# Mutating a nanobody against an archaeal protease

The target is the nickel-type superoxide dismutase maturation protease from Archaea.

Target sequence: MSEDSGDTCLVRINGDSMWPTLRDGDEVECDLGAYEKAPPKVGEIVLSIHPLKSSVRVVKRVTRMNEKGQAILEGDNPDPLATTDSHAFGPVSIHLILGRIVTLDEE

Starting nanobody, numbered sequentially along the chain: QVQLQESGGGLVQAGGSLRLSCAASGSSFRVVIWGWYRQAPGKEREQVAGIKRRGTAFYADSVKGRFTISRDNDTVYLQMNSLKPEDTAVYYCAALAVDLDLGRRLNFYWGQGTQVTVSS

Every structure and binding effect described here is computed, and none has been measured.

## Step 1: L106F

Q: In the binder's CDR3, L106 rests against target C9 and L32 and makes a backbone hydrogen bond to R57. Imagine a version that differs only by L106F. How would its predicted affinity compare?

A: It is predicted to be lower, so the starting design remains the parent sequence, the one on which mutations are made. The variant cannot be placed reliably on the target. A rigid aromatic ring may fit poorly where the smaller leucine sits.

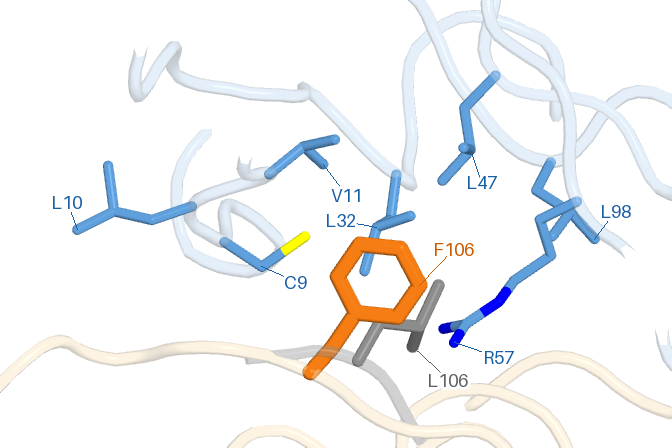
L106F, with the old side chain in gray, the new one in orange, and target residues including C9, L32 and R57 in blue. The close-ups each come from a single predicted structure, whose polar contacts are dashed; the description keeps to bonds found in a majority of the models.

## Step 2: I33Y

Q: I33 in CDR1 only grazes target L98. Rank I33Y against the parent sequence: which is expected to bind more strongly?

A: The variant is predicted to be stronger, and I33Y is carried forward. The tyrosine lies against target I49 and L98, probably because its longer side chain reaches a hydrophobic patch that isoleucine hardly covers. Binder K52 also gains hydrogen bonds to the target backbone at I94 and I97, and binder L96 meets target R57.

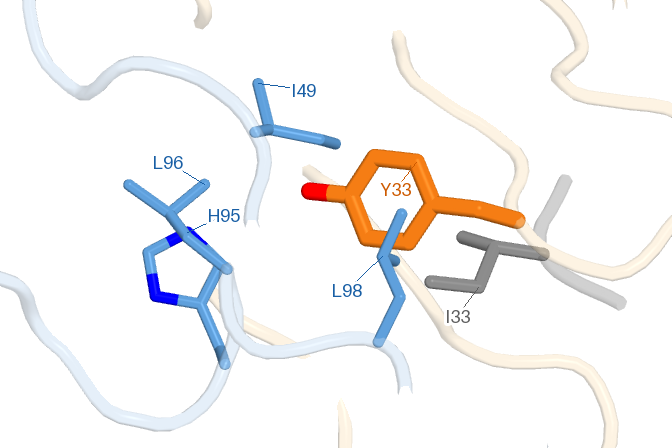
I33Y, shown with target I49, H95, L96 and L98.

## Step 3: R104E

Q: R104 in CDR3 hydrogen-bonds to target T8, pairs backbones with L10 and forms a salt bridge with E29. Does R104E enhance predicted binding?

A: No, computed binding falls sharply, and the mutation is discarded. No dependable structure emerges, but the charge reversal would replace attraction to target E29 with repulsion, a likely cause.

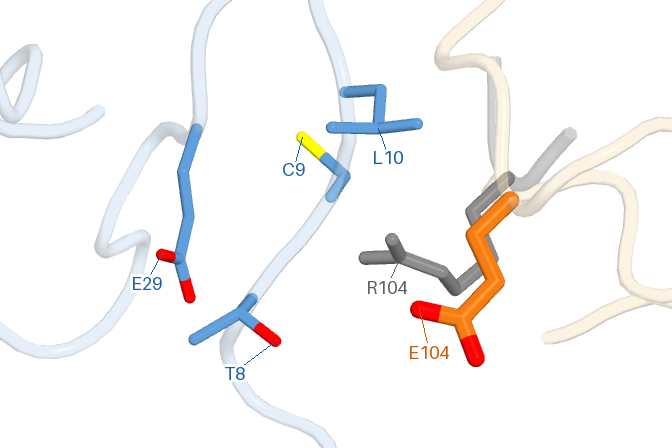
R104E, shown with target T8, C9, L10 and E29.

## Step 4: R54L and L106F

Q: R54 in CDR2 leans on target E36 and forms a salt bridge with it, while binder L106 contacts target C9 and R57. Suppose we make both R54L and L106F. What happens to the modelled affinity?

A: It is predicted to be far lower, and neither mutation stays. The binding geometry is uncertain. L106F was already unfavorable alone, and removing a charge partner for target E36 may add to the cost.

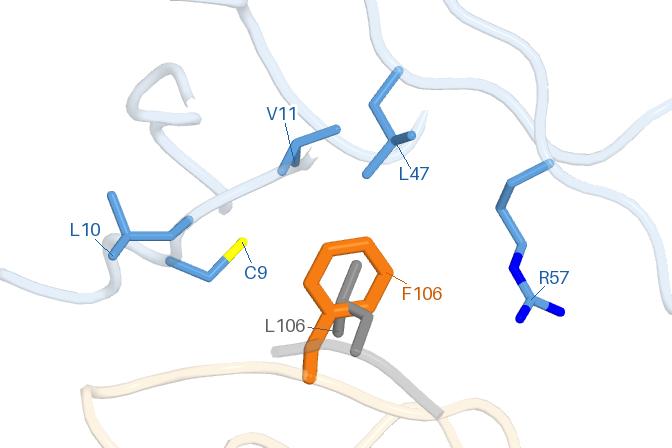
L106F, shown with target C9, L10, L47 and R57.

## Step 5: F58Y and R105M

Q: F58 in CDR2 sits against target H95. R105 in CDR3 touches target L10 and forms a salt bridge with E27. Which should bind more strongly, the parent sequence or the variant with F58Y and R105M?

A: The prediction favors the variant, which becomes the parent sequence. Y58 keeps the contact with target H95, while M105 nestles among target C9, L32 and L47 and pairs backbones with L10. Binder R104 loses its hydrogen bonds to target T8 and L10, and binder R54 its salt bridge to E36. Burying methionine may outweigh those losses, though the two mutations cannot be judged separately.

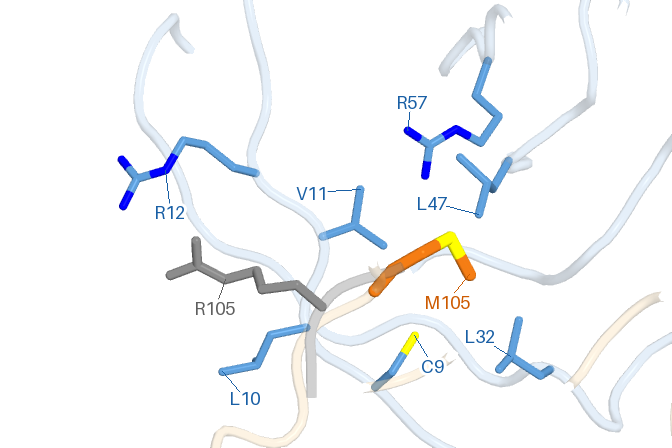
R105M, shown with target C9, L10, L32 and L47.

## Step 6: R104N and M105I

Q: Binder R104 now touches target L10 and bridges to E27, close to the like-charged R12. Binder M105 covers target C9, L32 and L47. Do R104N and M105I together improve computed binding?

A: No, predicted binding is much weaker, and both are dropped. There is no trustworthy model of the complex. Asparagine cannot keep the salt bridge, and branched isoleucine may not follow methionine's flexible path, so either could be responsible.

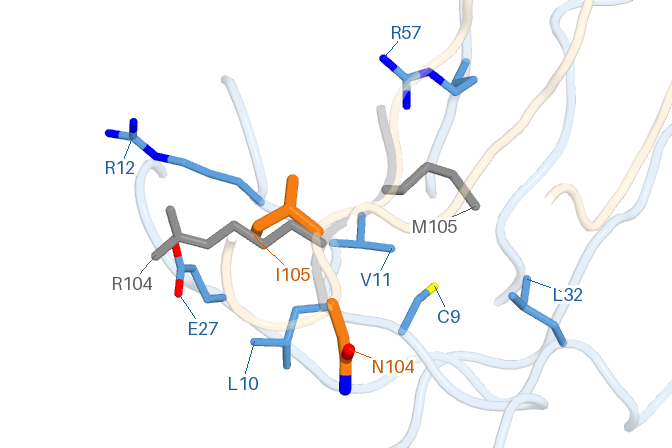
R104N and M105I, shown with target C9, L10, R12, E27 and L32.

## Step 7: V32G and R104Y

Q: V32 in CDR1 touches target L32, and binder R104 still engages target L10 and E27. Picture the binder with V32G and R104Y. How would its expected affinity compare?

A: The computed affinity is far lower, so the parent sequence stands. With no reliable placement to inspect, we can only infer that losing a hydrophobic contact, a positive charge or both is costly.

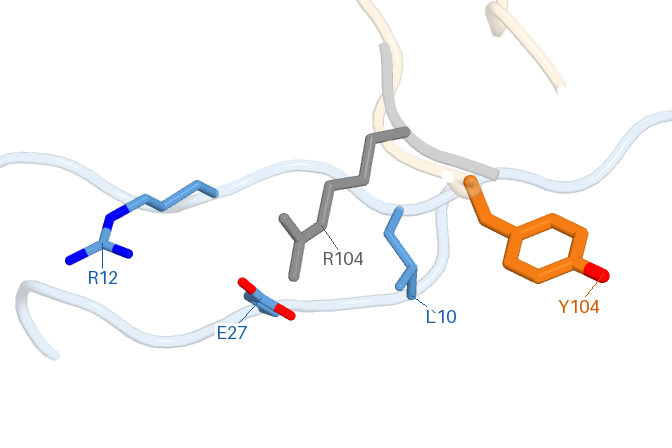
R104Y, shown with target L10, R12 and E27.

## Step 8: V98L

Q: V98 in CDR3 lies against target C9. Set V98L beside the parent sequence: which is the stronger predicted binder?

A: The parent sequence is predicted to bind more strongly and is kept. Leucine still touches target C9, but contacts shift elsewhere. Binder R30 trades its hydrogen bond to target G6 for a salt bridge with D7, and binder V32 leaves target L32. The extra bulk may nudge the neighboring loops.

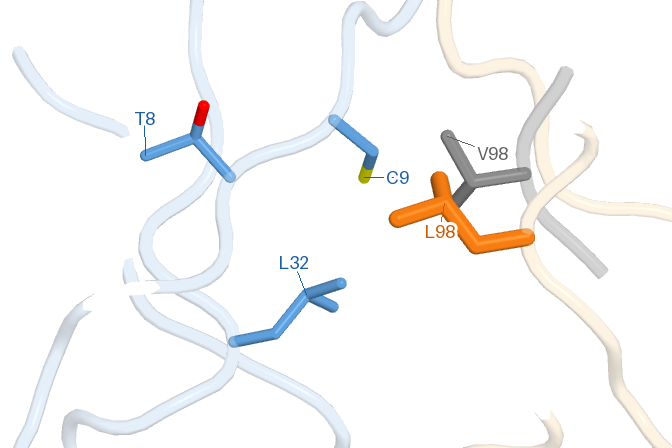
V98L, shown with target T8, C9 and L32.

## Step 9: R54N

Q: Binder R54 currently touches target D4 and E36, with a salt bridge to D7 and a backbone hydrogen bond to E36. Does R54N strengthen modelled binding?

A: No, it reduces predicted binding, and arginine stays. N54 makes only a hydrogen bond to the backbone of target E36. Binder R53 gains a salt bridge with E36, but in this setting that seems not to replace what the long, charged R54 supplies.

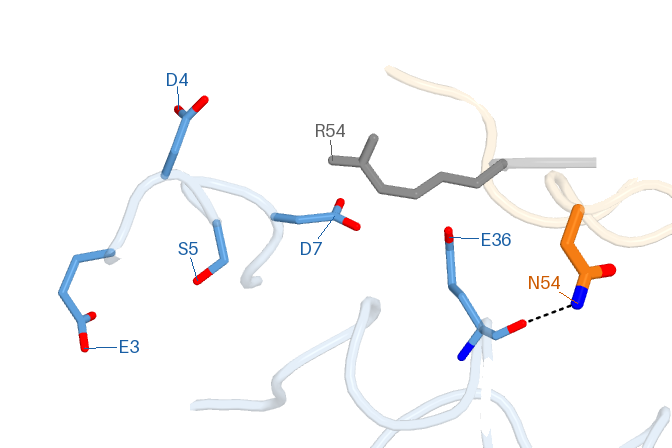
R54N, shown with target D4, D7 and E36.

## Step 10: T56G

Q: T56 in CDR2 hydrogen-bonds to both the backbone and the side chain of target E36. Imagine changing only this residue, by T56G. Where does the predicted affinity go?

A: It is computed to rise, and T56G joins the parent sequence. Glycine makes no lasting target contact. Binder R54 regains its salt bridge with target E36, while binder K52 and R53 lose contacts with that residue. Glycine may let the loop settle more comfortably, but the contacts do not clearly explain the gain.

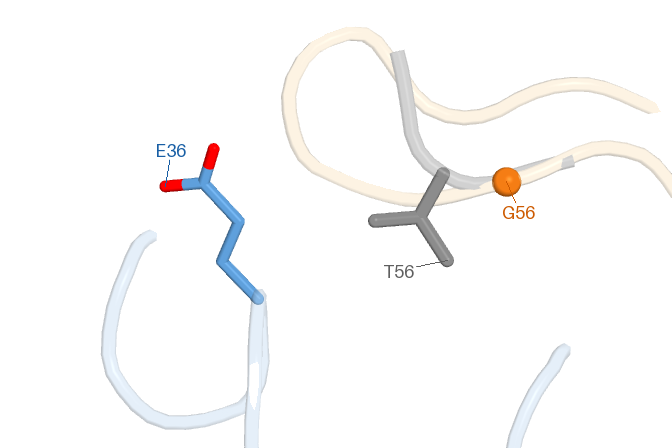
T56G, shown with target E36.

## Step 11: K52M and F108H

Q: K52 in CDR2 hydrogen-bonds to the target backbone at I94 and I97 and touches H95. F108 in CDR3 covers target I49, S55 and R57. Which ranks higher in predicted binding, the parent sequence or the variant with K52M and F108H?

A: The parent sequence is predicted to be far stronger and is retained. M52 lies along target H95 to L98 but cannot donate lysine's hydrogen bonds, and the smaller, more polar H108 reaches only target S55. Both losses plausibly matter, in unknown proportions.

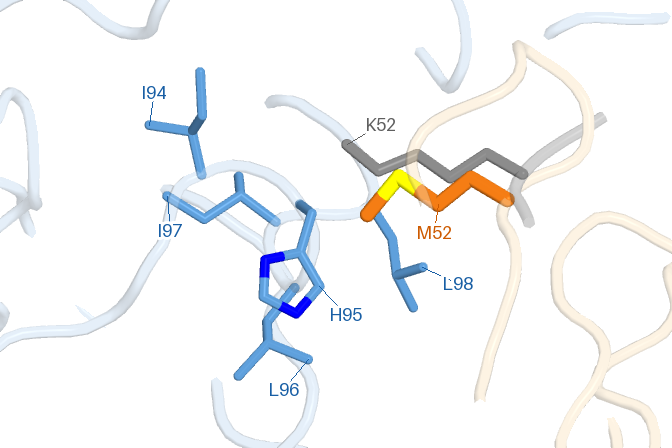
K52M, shown with target I94, H95, L96, I97 and L98.

## Step 12: R53Y and Y58K

Q: In CDR2, R53 forms a salt bridge with target D7, and Y58 rests on target H95. Is the variant with R53Y and Y58K expected to bind better?

A: No, modelled binding drops steeply, and the pair is rejected. Its position on the target is unresolved. One mutation removes a positive charge beside acidic residues and the other replaces a contacting ring with a charged chain, so either might be to blame.

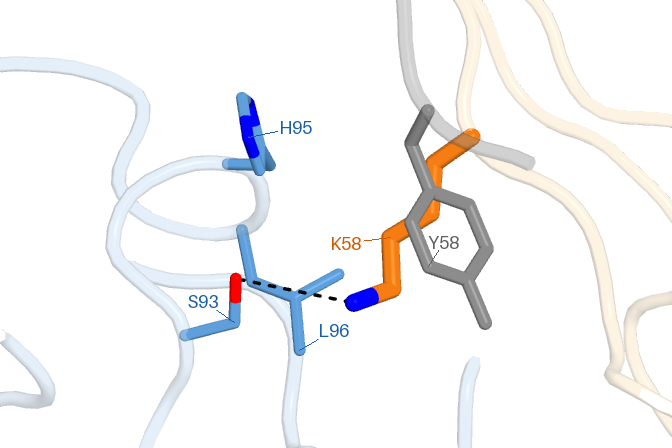
Y58K, shown with target S93, H95 and L96.

## Step 13: V32A and L106I

Q: Binder V32 touches target L32, and binder L106 makes a backbone hydrogen bond to target R57. Consider a version with V32A and L106I. How would its computed affinity compare?

A: It is predicted to be lower, and neither mutation is kept. Alanine scarcely reaches target L32. I106 adds contacts with target C9, L32 and the L10 backbone, but binder M105 leaves target C9 and binder R104 loses its salt bridge to E27. The isoleucine may be gaining contacts at its neighbors' expense, or the shorter alanine may account for the decline.

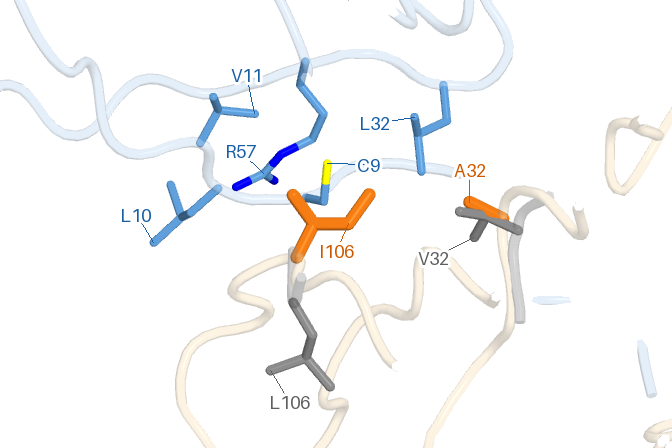
V32A and L106I, shown with target C9, L10, L32 and R57.

## Step 14: R104Y and N107T

Q: In CDR3, R104 touches target L10 and bridges to E27, while N107 hydrogen-bonds to target R57. Rank the variant with R104Y and N107T against the parent sequence: which should bind more strongly?

A: The parent sequence has the stronger predicted binding and stays. Y104 pairs backbones with target L10 but has no salt bridge, and T107 makes no persistent contact. The missing charge is a reasonable suspect, although this step does not isolate it.

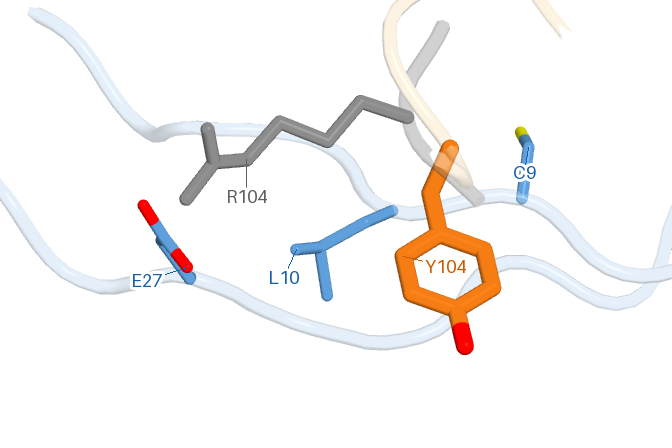
R104Y, shown with target C9, L10 and E27.

## Step 15: L102F

Q: L102 in CDR3 just brushes target L10. Does L102F enhance predicted binding?

A: No, computed binding weakens, and leucine is retained. The ring finds no stable partner on the target. Backbone pairing with target L10 passes from binder G103 to R104, which loses its salt bridge to target E27. This suggests that a residue with little direct contact can still influence how its loop sits.

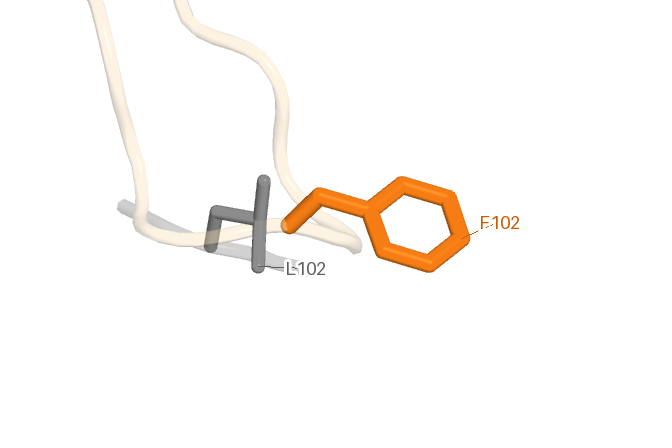
L102F, with no target residue near enough to be drawn.

## Step 16: R54N and M105R

Q: Binder R54 forms salt bridges with target D7 and E36. Binder M105 sits among target C9, V11, L32, L47 and R57 and pairs backbones with L10. Imagine making R54N and M105R together. How would the predicted affinity compare?

A: It is computed to be higher, and both mutations enter the parent sequence. N54 hydrogen-bonds to the target backbone at Y35 and E36, binder R53 gains a salt bridge with target E36, and the restored R105 bridges to target E27. Binder R104 is again engaged with target T8, L10 and E29.

R54N alone was unfavorable in step 9, before T56G was adopted. Its effect may depend on the surroundings, or the return of R105 may outweigh its cost.

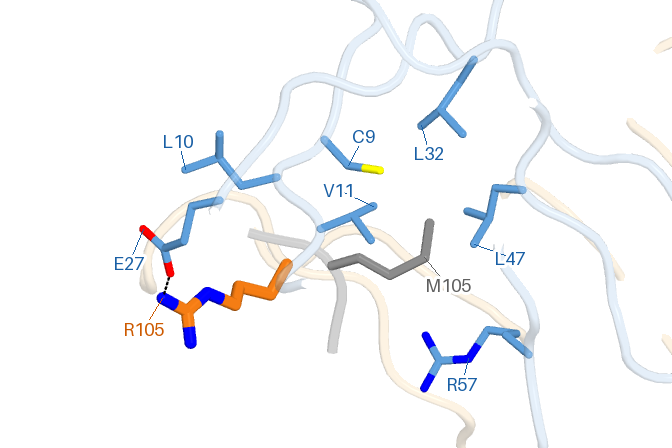
M105R, shown with target C9, E27, L32 and L47.

## Step 17: Y33N and R104N

Q: Binder Y33 covers target I49, L96 and L98, and binder R104 bonds with target T8, L10 and E29. Which is expected to bind more tightly, the parent sequence or the variant with Y33N and R104N?

A: The prediction favors the parent sequence by a wide margin, so it is unchanged. The variant has no well-defined binding geometry. Short, neutral asparagines probably replace neither the ring's hydrophobic contact nor the arginine's salt bridge.

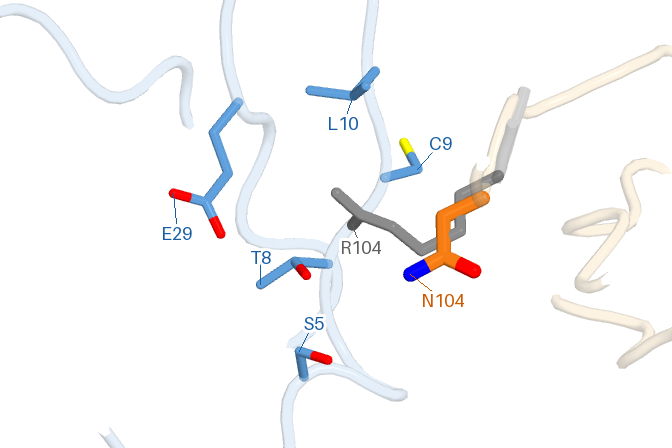
R104N, shown with target T8, L10 and E29.

## Step 18: V98L and N107S

Q: Binder V98 rests on target C9, and binder N107 now only skims target R57. Do V98L and N107S together improve modelled binding?

A: No, predicted binding is about the same, and the parent sequence stays. Leucine keeps the contact with target C9, and serine has no regular partner. Binder R104 loses its salt bridge to target E29 but gains hydrogen bonds to the target backbone at G6 and T8. These changes may roughly cancel.

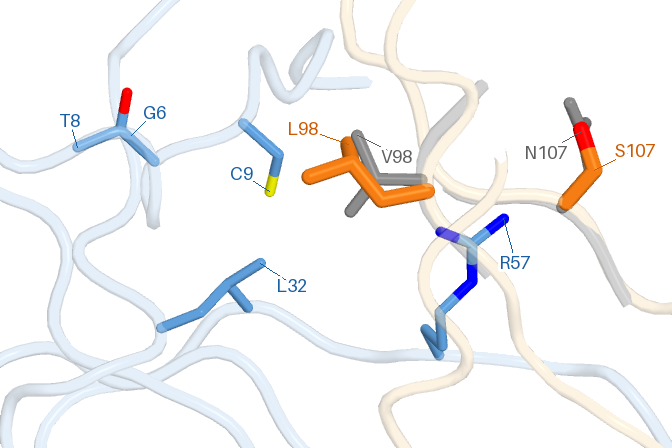
V98L and N107S, shown with target G6, T8, C9 and R57.

## Step 19: N107S

Q: Binder N107 has just that marginal contact with target R57. Imagine N107S on its own. How would the expected affinity compare?

A: The computed affinity is roughly unchanged, and the mutation is not adopted. Serine grazes target R57 much as asparagine does, suggesting that either small polar residue serves here.

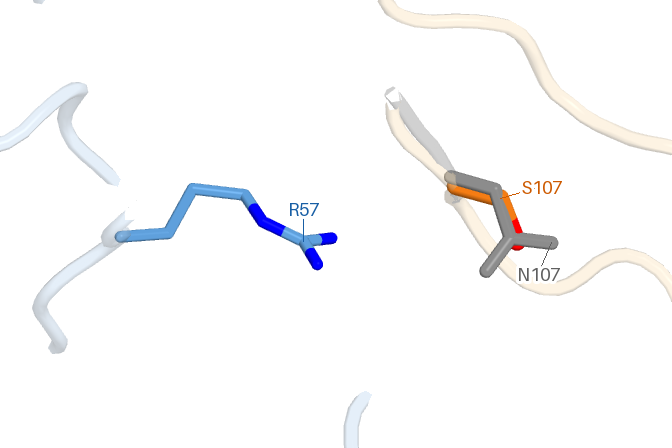
N107S, shown with target R57.

## What the predictions favor

The best design comes from step 16. It carries I33Y, R54N, T56G and F58Y, and it is predicted to bind far better than the starting nanobody.

Final sequence: QVQLQESGGGLVQAGGSLRLSCAASGSSFRVVYWGWYRQAPGKEREQVAGIKRNGGAYYADSVKGRFTISRDNDTVYLQMNSLKPEDTAVYYCAALAVDLDLGRRLNFYWGQGTQVTVSS

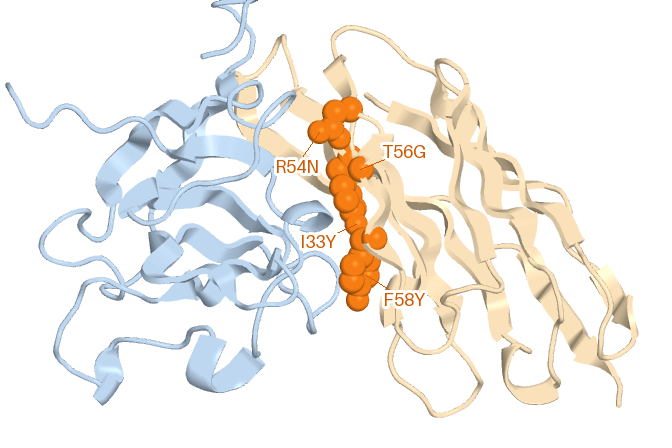
The whole final complex, with the target in pale blue, the binder in pale orange and the side chains that differ from the start as orange spheres.

The predictions favor positive charge facing the target's acidic residues. Binder R104 pairs with target E29, R105 with target E27, and R53 with target D7 and E36. Every variant that replaces R104 fares worse, though only the charge reversal is tested alone. Position 105 is more adaptable, since methionine there finds a hydrophobic patch instead.

They also favor aromatic rings around target I49. Binder Y33, a gain shown by a single mutation, covers target I49, L96 and L98, while binder F108 covers target I49, S55 and R57. Nearby, binder K52 donates hydrogen bonds to the target backbone at I94 and I97, and binder Y58 rests on target S93 and L96. The evidence for positions 52, 53, 58 and 108 comes only from paired mutations.

Around target C9, the preferred binder residues are the modest aliphatic V98 and L106. Beside target E36, glycine is favored over threonine at binder position 56, whereas asparagine at 54 succeeds only in the company of G56 and R105.

The predictions argue against an acidic or neutral residue at binder position 104, phenylalanine at 102 or 106, and combinations that shrink V32 or strip away the large rings and K52. Enlarging V98 to leucine is at best neutral.